Student: An aspartate on one of the target's helices stands out, with several binder side chains gathered around it. The target is a molybdopterin-dependent oxidoreductase from Rubinisphaera, possibly just one domain: MALTITTSDGQSALFDHAALCAFPADCQIEDVSRLFPRRKGRGLRLACLIDSLLSADETIEEVTLKSSSDDFEKRIAYELIADQAVLVYELHGQPLPESAGGPFRLLVPGTTVCGSAELDHCVNVKFLDRIELRLASQTS

The starting design is an 82-residue minibinder: NEEEDLRAVIALQAPFNIIMYKLRQELKREIKEVREQGLSKKETERKIAKLKEKHNRIMAILKKQMKIQVSKLKKWLKKQHQ

The predicted pose of the binder on its target:
Amino acid sequence: MALTITTSDGQSALFDHAALCAFPADCQIEDVSRLFPRRKGRGLRLACLIDSLLSADETIEEVTLKSSSDDFEKRIAYELIADQAVLVYELHGQPLPESAGGPFRLLVPGTTVCGSAELDHCVNVKFLDRIELRLASQTS
Amino acid sequence: NEEEDLRAVIALQAPFNIIMYKLRQELKREIKEVREQGLSKKETERKIAKLKEKHNRIMAILKKQMKIQVSKLKKWLKKQHQ
Repeated sequence: MALTITTSDGQSALFDHAALCAFPADCQIEDVSRLFPRRKGRGLRLACLIDSLLSADETIEEVTLKSSSDDFEKRIAYELIADQAVLVYELHGQPLPESAGGPFRLLVPGTTVCGSAELDHCVNVKFLDRIELRLASQTS
Repeated sequence: NEEEDLRAVIALQAPFNIIMYKLRQELKREIKEVREQGLSKKETERKIAKLKEKHNRIMAILKKQMKIQVSKLKKWLKKQHQ
């Protein structure tokens, strides 16, 4: 199972469990329960993942988080989640199980009821398989 | 078997993604150091623009190399299935 990330200028990248594990330790949250008391597993800071795709002049205006299996998507301004979003991808040394919302699940702390705001619980997407990034206007 | 092919492509890409991540972190550190030098705003912006230009050139080379290697791998995998 792989997570697909695309940009509005046509870039595309794929990440599986092994690829996410390869990120440096400072990107990894070994136990997400420290940030999300009712959740377990290893996570990767979303900002690290996105930084692996961007050139210096590129910034993200909007992120669309998608789950194909749930036929679900949520669009949100990237700045609202950039510092806090964690992609959970592993439990007990294995890819995150479906029962925990795997293989990939996004968590963002401090959100309100889904449907109530731009930054709400809807950003906590289970069965996440695609992230679409809309790049800001060009800068030099 | 398509899953095995996909894993091979992802495994080829992963080192490139990590290198690009690290280069971006290095750029962030370099920009911070320039901002802490106490230079004029104009000179600070000039130095940062040079750092970004160098970084973007390296990123373009890496992204191009990654695309070439992925294309070669996909062609090779396609031949193995014929």

Tutor: That is target D51, met by the binder's first helix, while the second reaches the target loop around A56. All structures and binding verdicts here come from computation, not experiment.

Student: With R24->Y and K63->H in the binder, is the complex more or less stable?

Tutor: About equally stable, by prediction. Tyrosine still packs against target D51 and L54 but loses arginine's salt bridge and backbone hydrogen bonds. H63 gives up hydrogen bonds to target Q11 and L53. Those polar links seem dispensable, and the parent sequence stays.

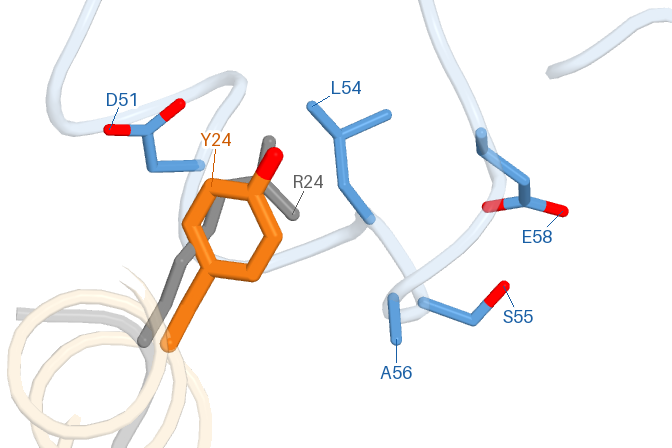
R24->Y near target D51 and L54, with the old side chain gray, the new one orange and target residues blue. The close-ups each come from a single predicted structure, whose polar contacts are dashed; only those that persist from model to model count as bonds in the text.

Student: Does L6->Y with I10->R gain affinity?

Tutor: No, predicted affinity falls sharply, and no reliable pose emerges. In the first helix, L6 only grazes the target, but I10 packs against target L14, F15 and D16. A charge may suit that largely hydrophobic patch poorly, though either mutation could be responsible.

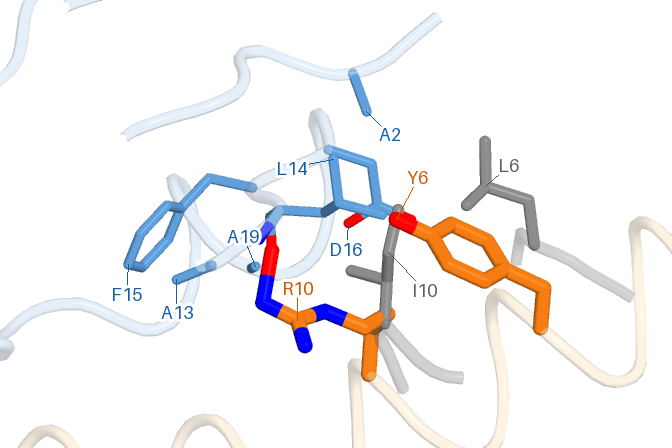
I10->R and L6->Y near target L14, F15 and D16.

Student: Is binding better or worse after Y21->M and Q25->N?

Tutor: Much worse in the prediction, which cannot place the binder confidently. Y21 lies against target F23, P24, C27, C48, D51 and S52, and Q25 hydrogen-bonds to D51. Methionine probably cannot replace that broad ring, and asparagine may fall short.

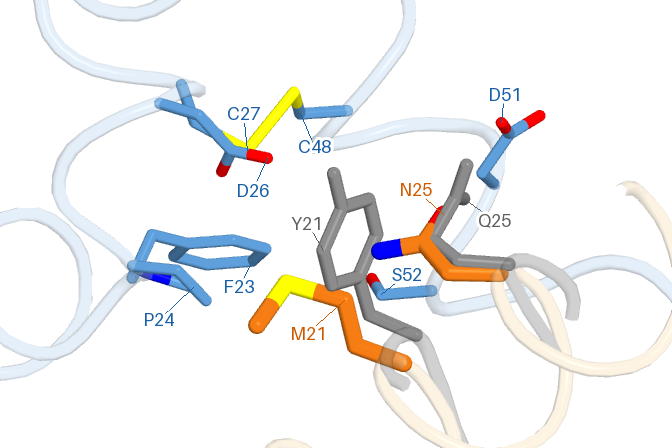
Y21->M and Q25->N near target P24, C48 and D51.

Student: Would ordering M20->I with R24->M give me a better binder?

Tutor: Yes, a better one is expected. I20 packs on target S52, which methionine hardly reached. M24 trades arginine's polar bonds for packing on target D51 and S55. Binder K63 gains a salt bridge to target E58, though a few contacts elsewhere fade. Snugger nonpolar packing may explain the gain, and this pair enters the parent sequence.

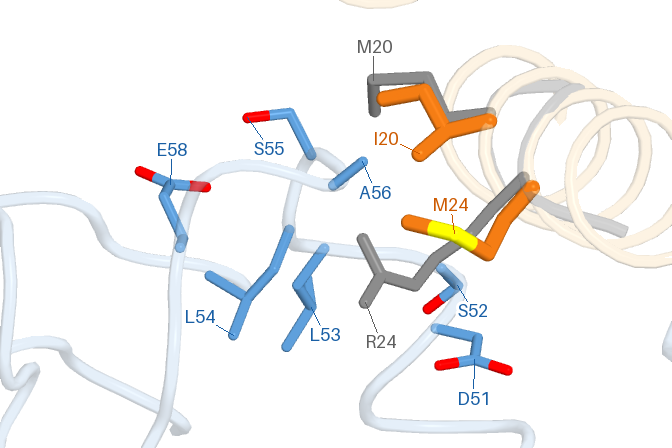
R24->M and M20->I near target D51, S52 and S55.

Student: Is the K28->N, K63->V mutant a weaker or stronger partner?

Tutor: Far weaker, the model suggests, with no dependable pose. Salt bridges to target D51 and E58 go, along with K63's hydrogen bonds. Histidine is tolerated at 63 in the earlier mutant, so I suspect the loss of K28, without proof.

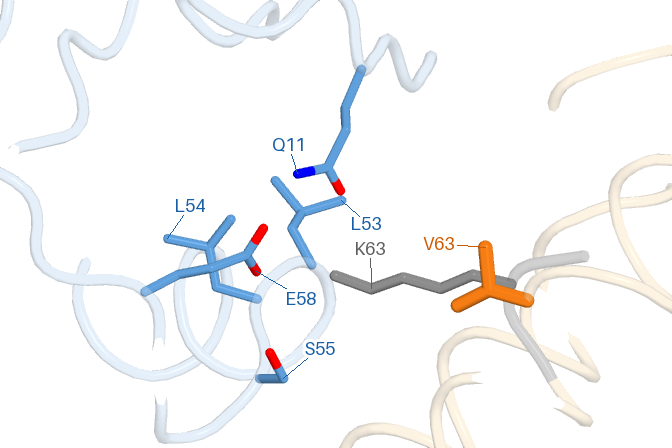
K63->V near target Q11, L53 and E58.

Student: Relative to the parent sequence, is I18->R with K52->M tighter or looser?

Tutor: Neither; computed affinity is similar. R18 abandons isoleucine's packing on target A22 and F23, while M52, in the second helix, settles against target A56 and D57. Loss and gain may cancel, and neither mutation is kept.

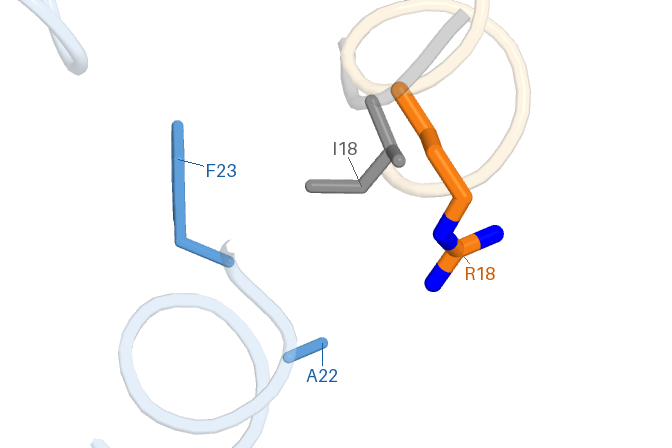
I18->R near target A22 and F23.

Student: How do Q13->V and N17->T affect the stability of the complex?

Tutor: It is predicted to be much less stable, without a trustworthy pose. Q13 brushes target L14, and N17 packs on target F15. Both replacements branch near the backbone, which can strain a helix, but these light contacts don't explain the drop.

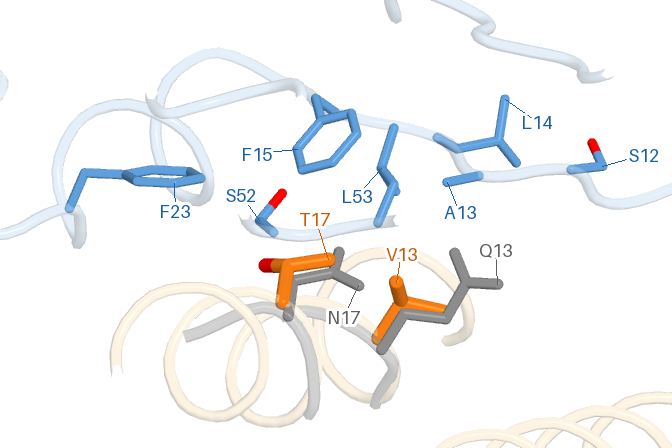
N17->T and Q13->V near target L14 and F15.

Student: Does affinity rise with L6->W and Y21->H?

Tutor: No, modelled affinity drops steeply, and the pose shifts. W6 gains packing on target M1, A2 and L14. H21 leaves tyrosine's seat against target C27, C48, D51 and S52 and sits by A22, F23 and P24. Binder A14, N17 and I18 lose contacts too. The smaller, more polar ring probably anchors the helix poorly.

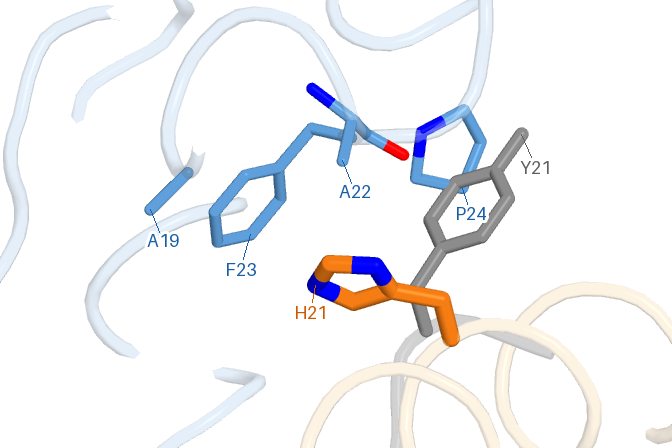
Y21->H near target A22, F23 and P24.

Student: Would the binder do better or worse with N17->T and K28->R?

Tutor: Neither; predicted binding is similar, so the parent sequence stands. Threonine still packs on target F15, and arginine preserves the salt bridge to target D51. Since T17 is tolerated here, Q13->V becomes the likelier cause of that earlier drop.

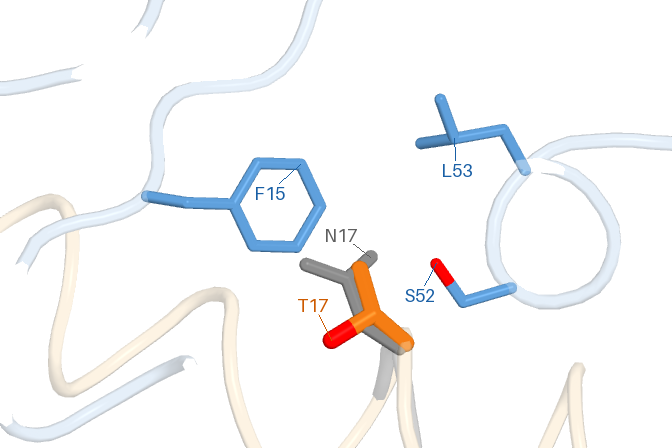
N17->T near target F15.

Student: Should I order I10->F with L27->F for a better binder?

Tutor: No, expect a far worse one, with no settled pose. I10 rests on target L14 and D16, while L27 only skims target A56. A rigid ring may crowd either spot.

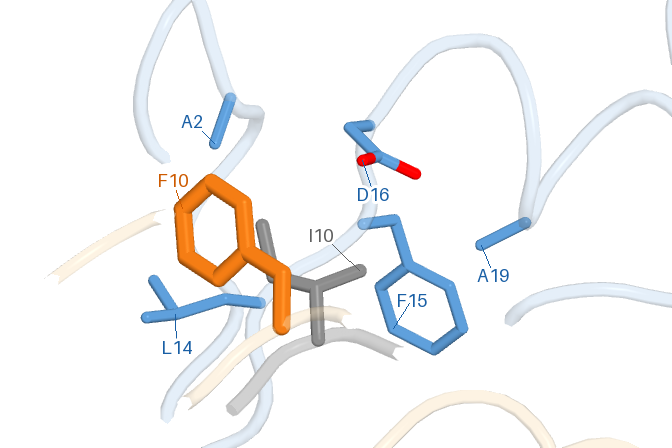
I10->F near target L14 and D16.

Student: Do R7->E and N56->L make a weaker or stronger partner?

Tutor: Apparently neither, going by the prediction. Position 7 hardly meets target D16 with either charge. L56 packs on target D57, which asparagine only grazes in this parent sequence, but brings no evident benefit.

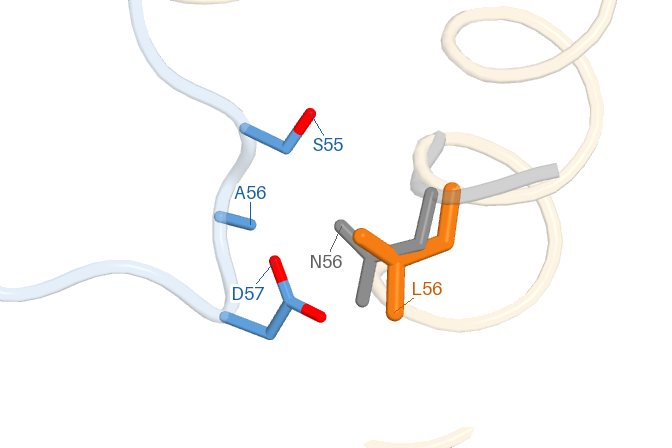
N56->L near target S55, A56 and D57.

Student: Is the I18->L, I20->T mutant tighter or looser?

Tutor: Neither; it is computed to match the parent sequence. Leucine keeps the packing on target A22 and F23. Threonine, branched like isoleucine, stays on target S52 and adds L53, so shape may matter more than polarity there.

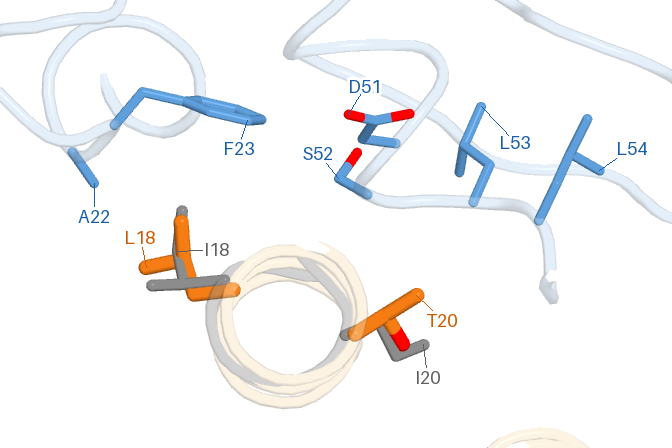
I20->T and I18->L near target A22, F23, S52 and L53.

Student: With I10->V and L27->K, is the complex more or less stable?

Tutor: Much less stable, as modelled, and the pose is uncertain. Valine is a carbon shorter and may underfill the contact with target L14 and D16. However, lysine also puts a charge near target A56, so the blame is unresolved.

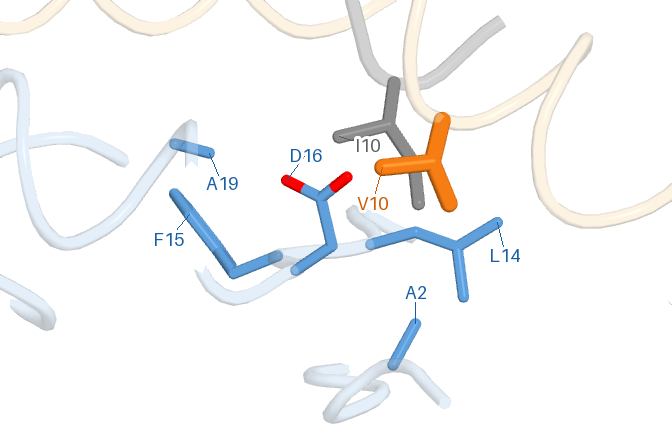
I10->V near target L14 and D16.

Student: Is I10->Y with N17->S a gain in affinity?

Tutor: No, a large loss is predicted. Y10 keeps target L14 and D16 and adds A2, S17 still touches target F15, and binder H55 leaves target A56. The contacts explain little. Still, every mutant replacing I10 fares badly, which suggests a close fit for isoleucine.

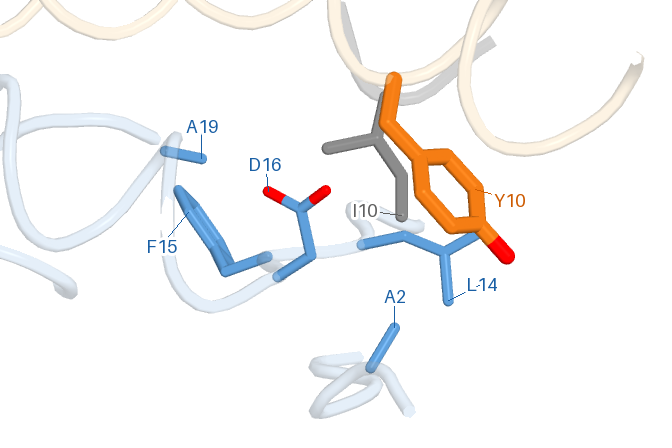
I10->Y near target A2, L14 and D16.

Student: Is binding better or worse after K22->E and M24->S?

Tutor: Neither, the model says. Position 22 loses only a faint touch on target P24. Serine replaces methionine's packing with a hydrogen bond to the backbone of target D51, so position 24 seems accommodating.

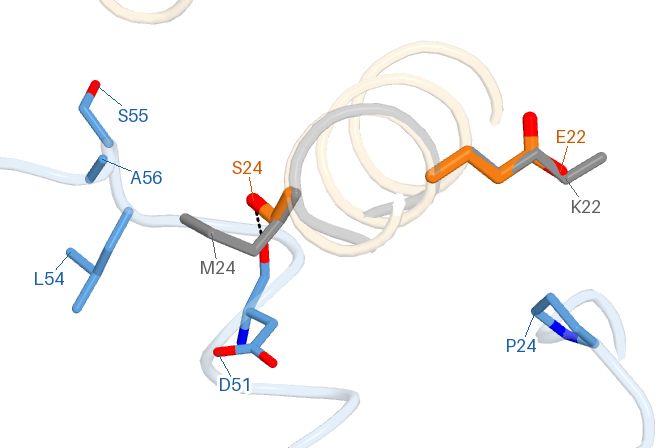
M24->S and K22->E near target P24, D51 and S55.

Student: Would ordering I18->T with M59->H get me a better binder?

Tutor: No, an equivalent one is expected. The smaller T18 slips off target F23 and scarcely reaches A22. In the second helix, H59 adds target L54 to methionine's contact with S55, while binder K63 loses its salt bridge. The parent sequence is unchanged.

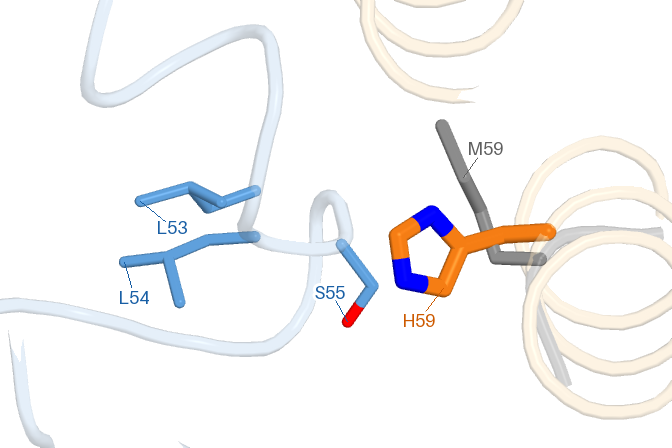
M59->H near target L53, L54 and S55.

Student: Is the H55->F, M59->R mutant a weaker or stronger partner?

Tutor: Stronger, it appears from the prediction. F55 covers target S55 as well as histidine's partner, A56. R59 packs along target L54 and S55 and hydrogen-bonds to Q11 and the backbone of L53 and L54, displacing K63's bonds to Q11 and L53. Binder N56 also bonds to target A56 and D57. Arginine's reach and multiple donors plausibly suit this loop's edge, though the credit can't be divided. Both mutations join the parent sequence.

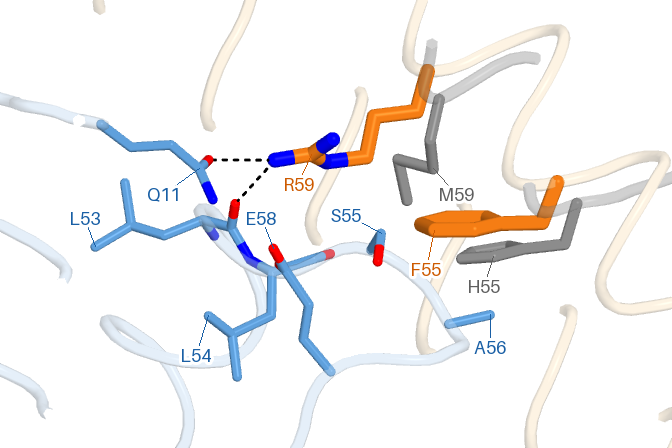
M59->R and H55->F near target Q11, L53, L54, S55 and A56.

Student: Do K72->E and W76->Y make binding tighter or looser?

Tutor: Neither, as computed. Both positions lie far along the second helix, without lasting target contact before or after, so they are not carried forward.

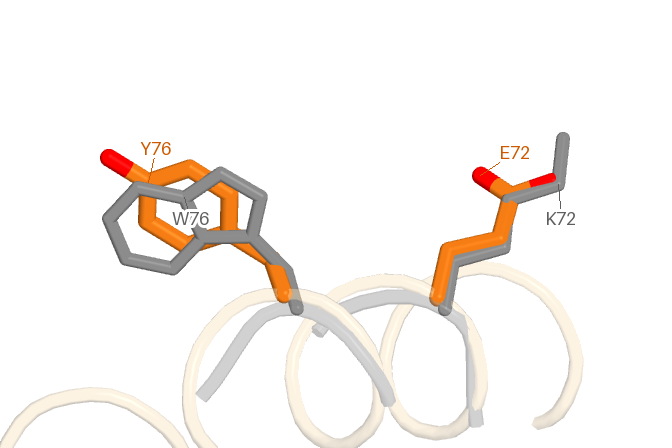
K72->E and W76->Y, with no target residue close enough to draw.

Student: Which design comes out best?

Tutor: The one carrying M20->I, R24->M, H55->F and M59->R, predicted to bind far better than the start: NEEEDLRAVIALQAPFNIIIYKLMQELKREIKEVREQGLSKKETERKIAKLKEKFNRIRAILKKQMKIQVSKLKKWLKKQHQ

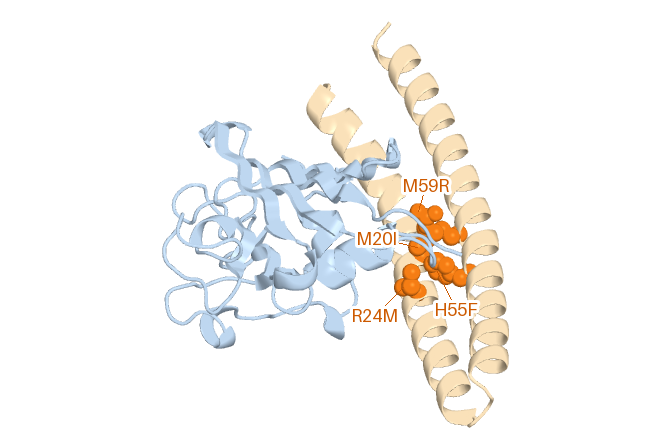
The final complex, with the target pale blue, the binder pale orange and side chains that differ from the start as orange spheres.

Student: So what does this target want from a binder?

Tutor: On the first helix, the predictions favor isoleucine at 10 against target L14 and D16, and tyrosine at 21 across the patch around P24, C27 and C48. They favor compact, branched packing at 20, and glutamine at 25 with a positive charge at 28 for target D51. Positions 18 and 24 are forgiving.

On the second helix, they favor phenylalanine at 55 over target S55 and A56, together with arginine at 59 bonding to target Q11 and the loop backbone.

They discourage replacing I10 or Y21, removing the charge at 28, or putting valine at 13. Because the mutations come in pairs, each of these preferences remains an inference.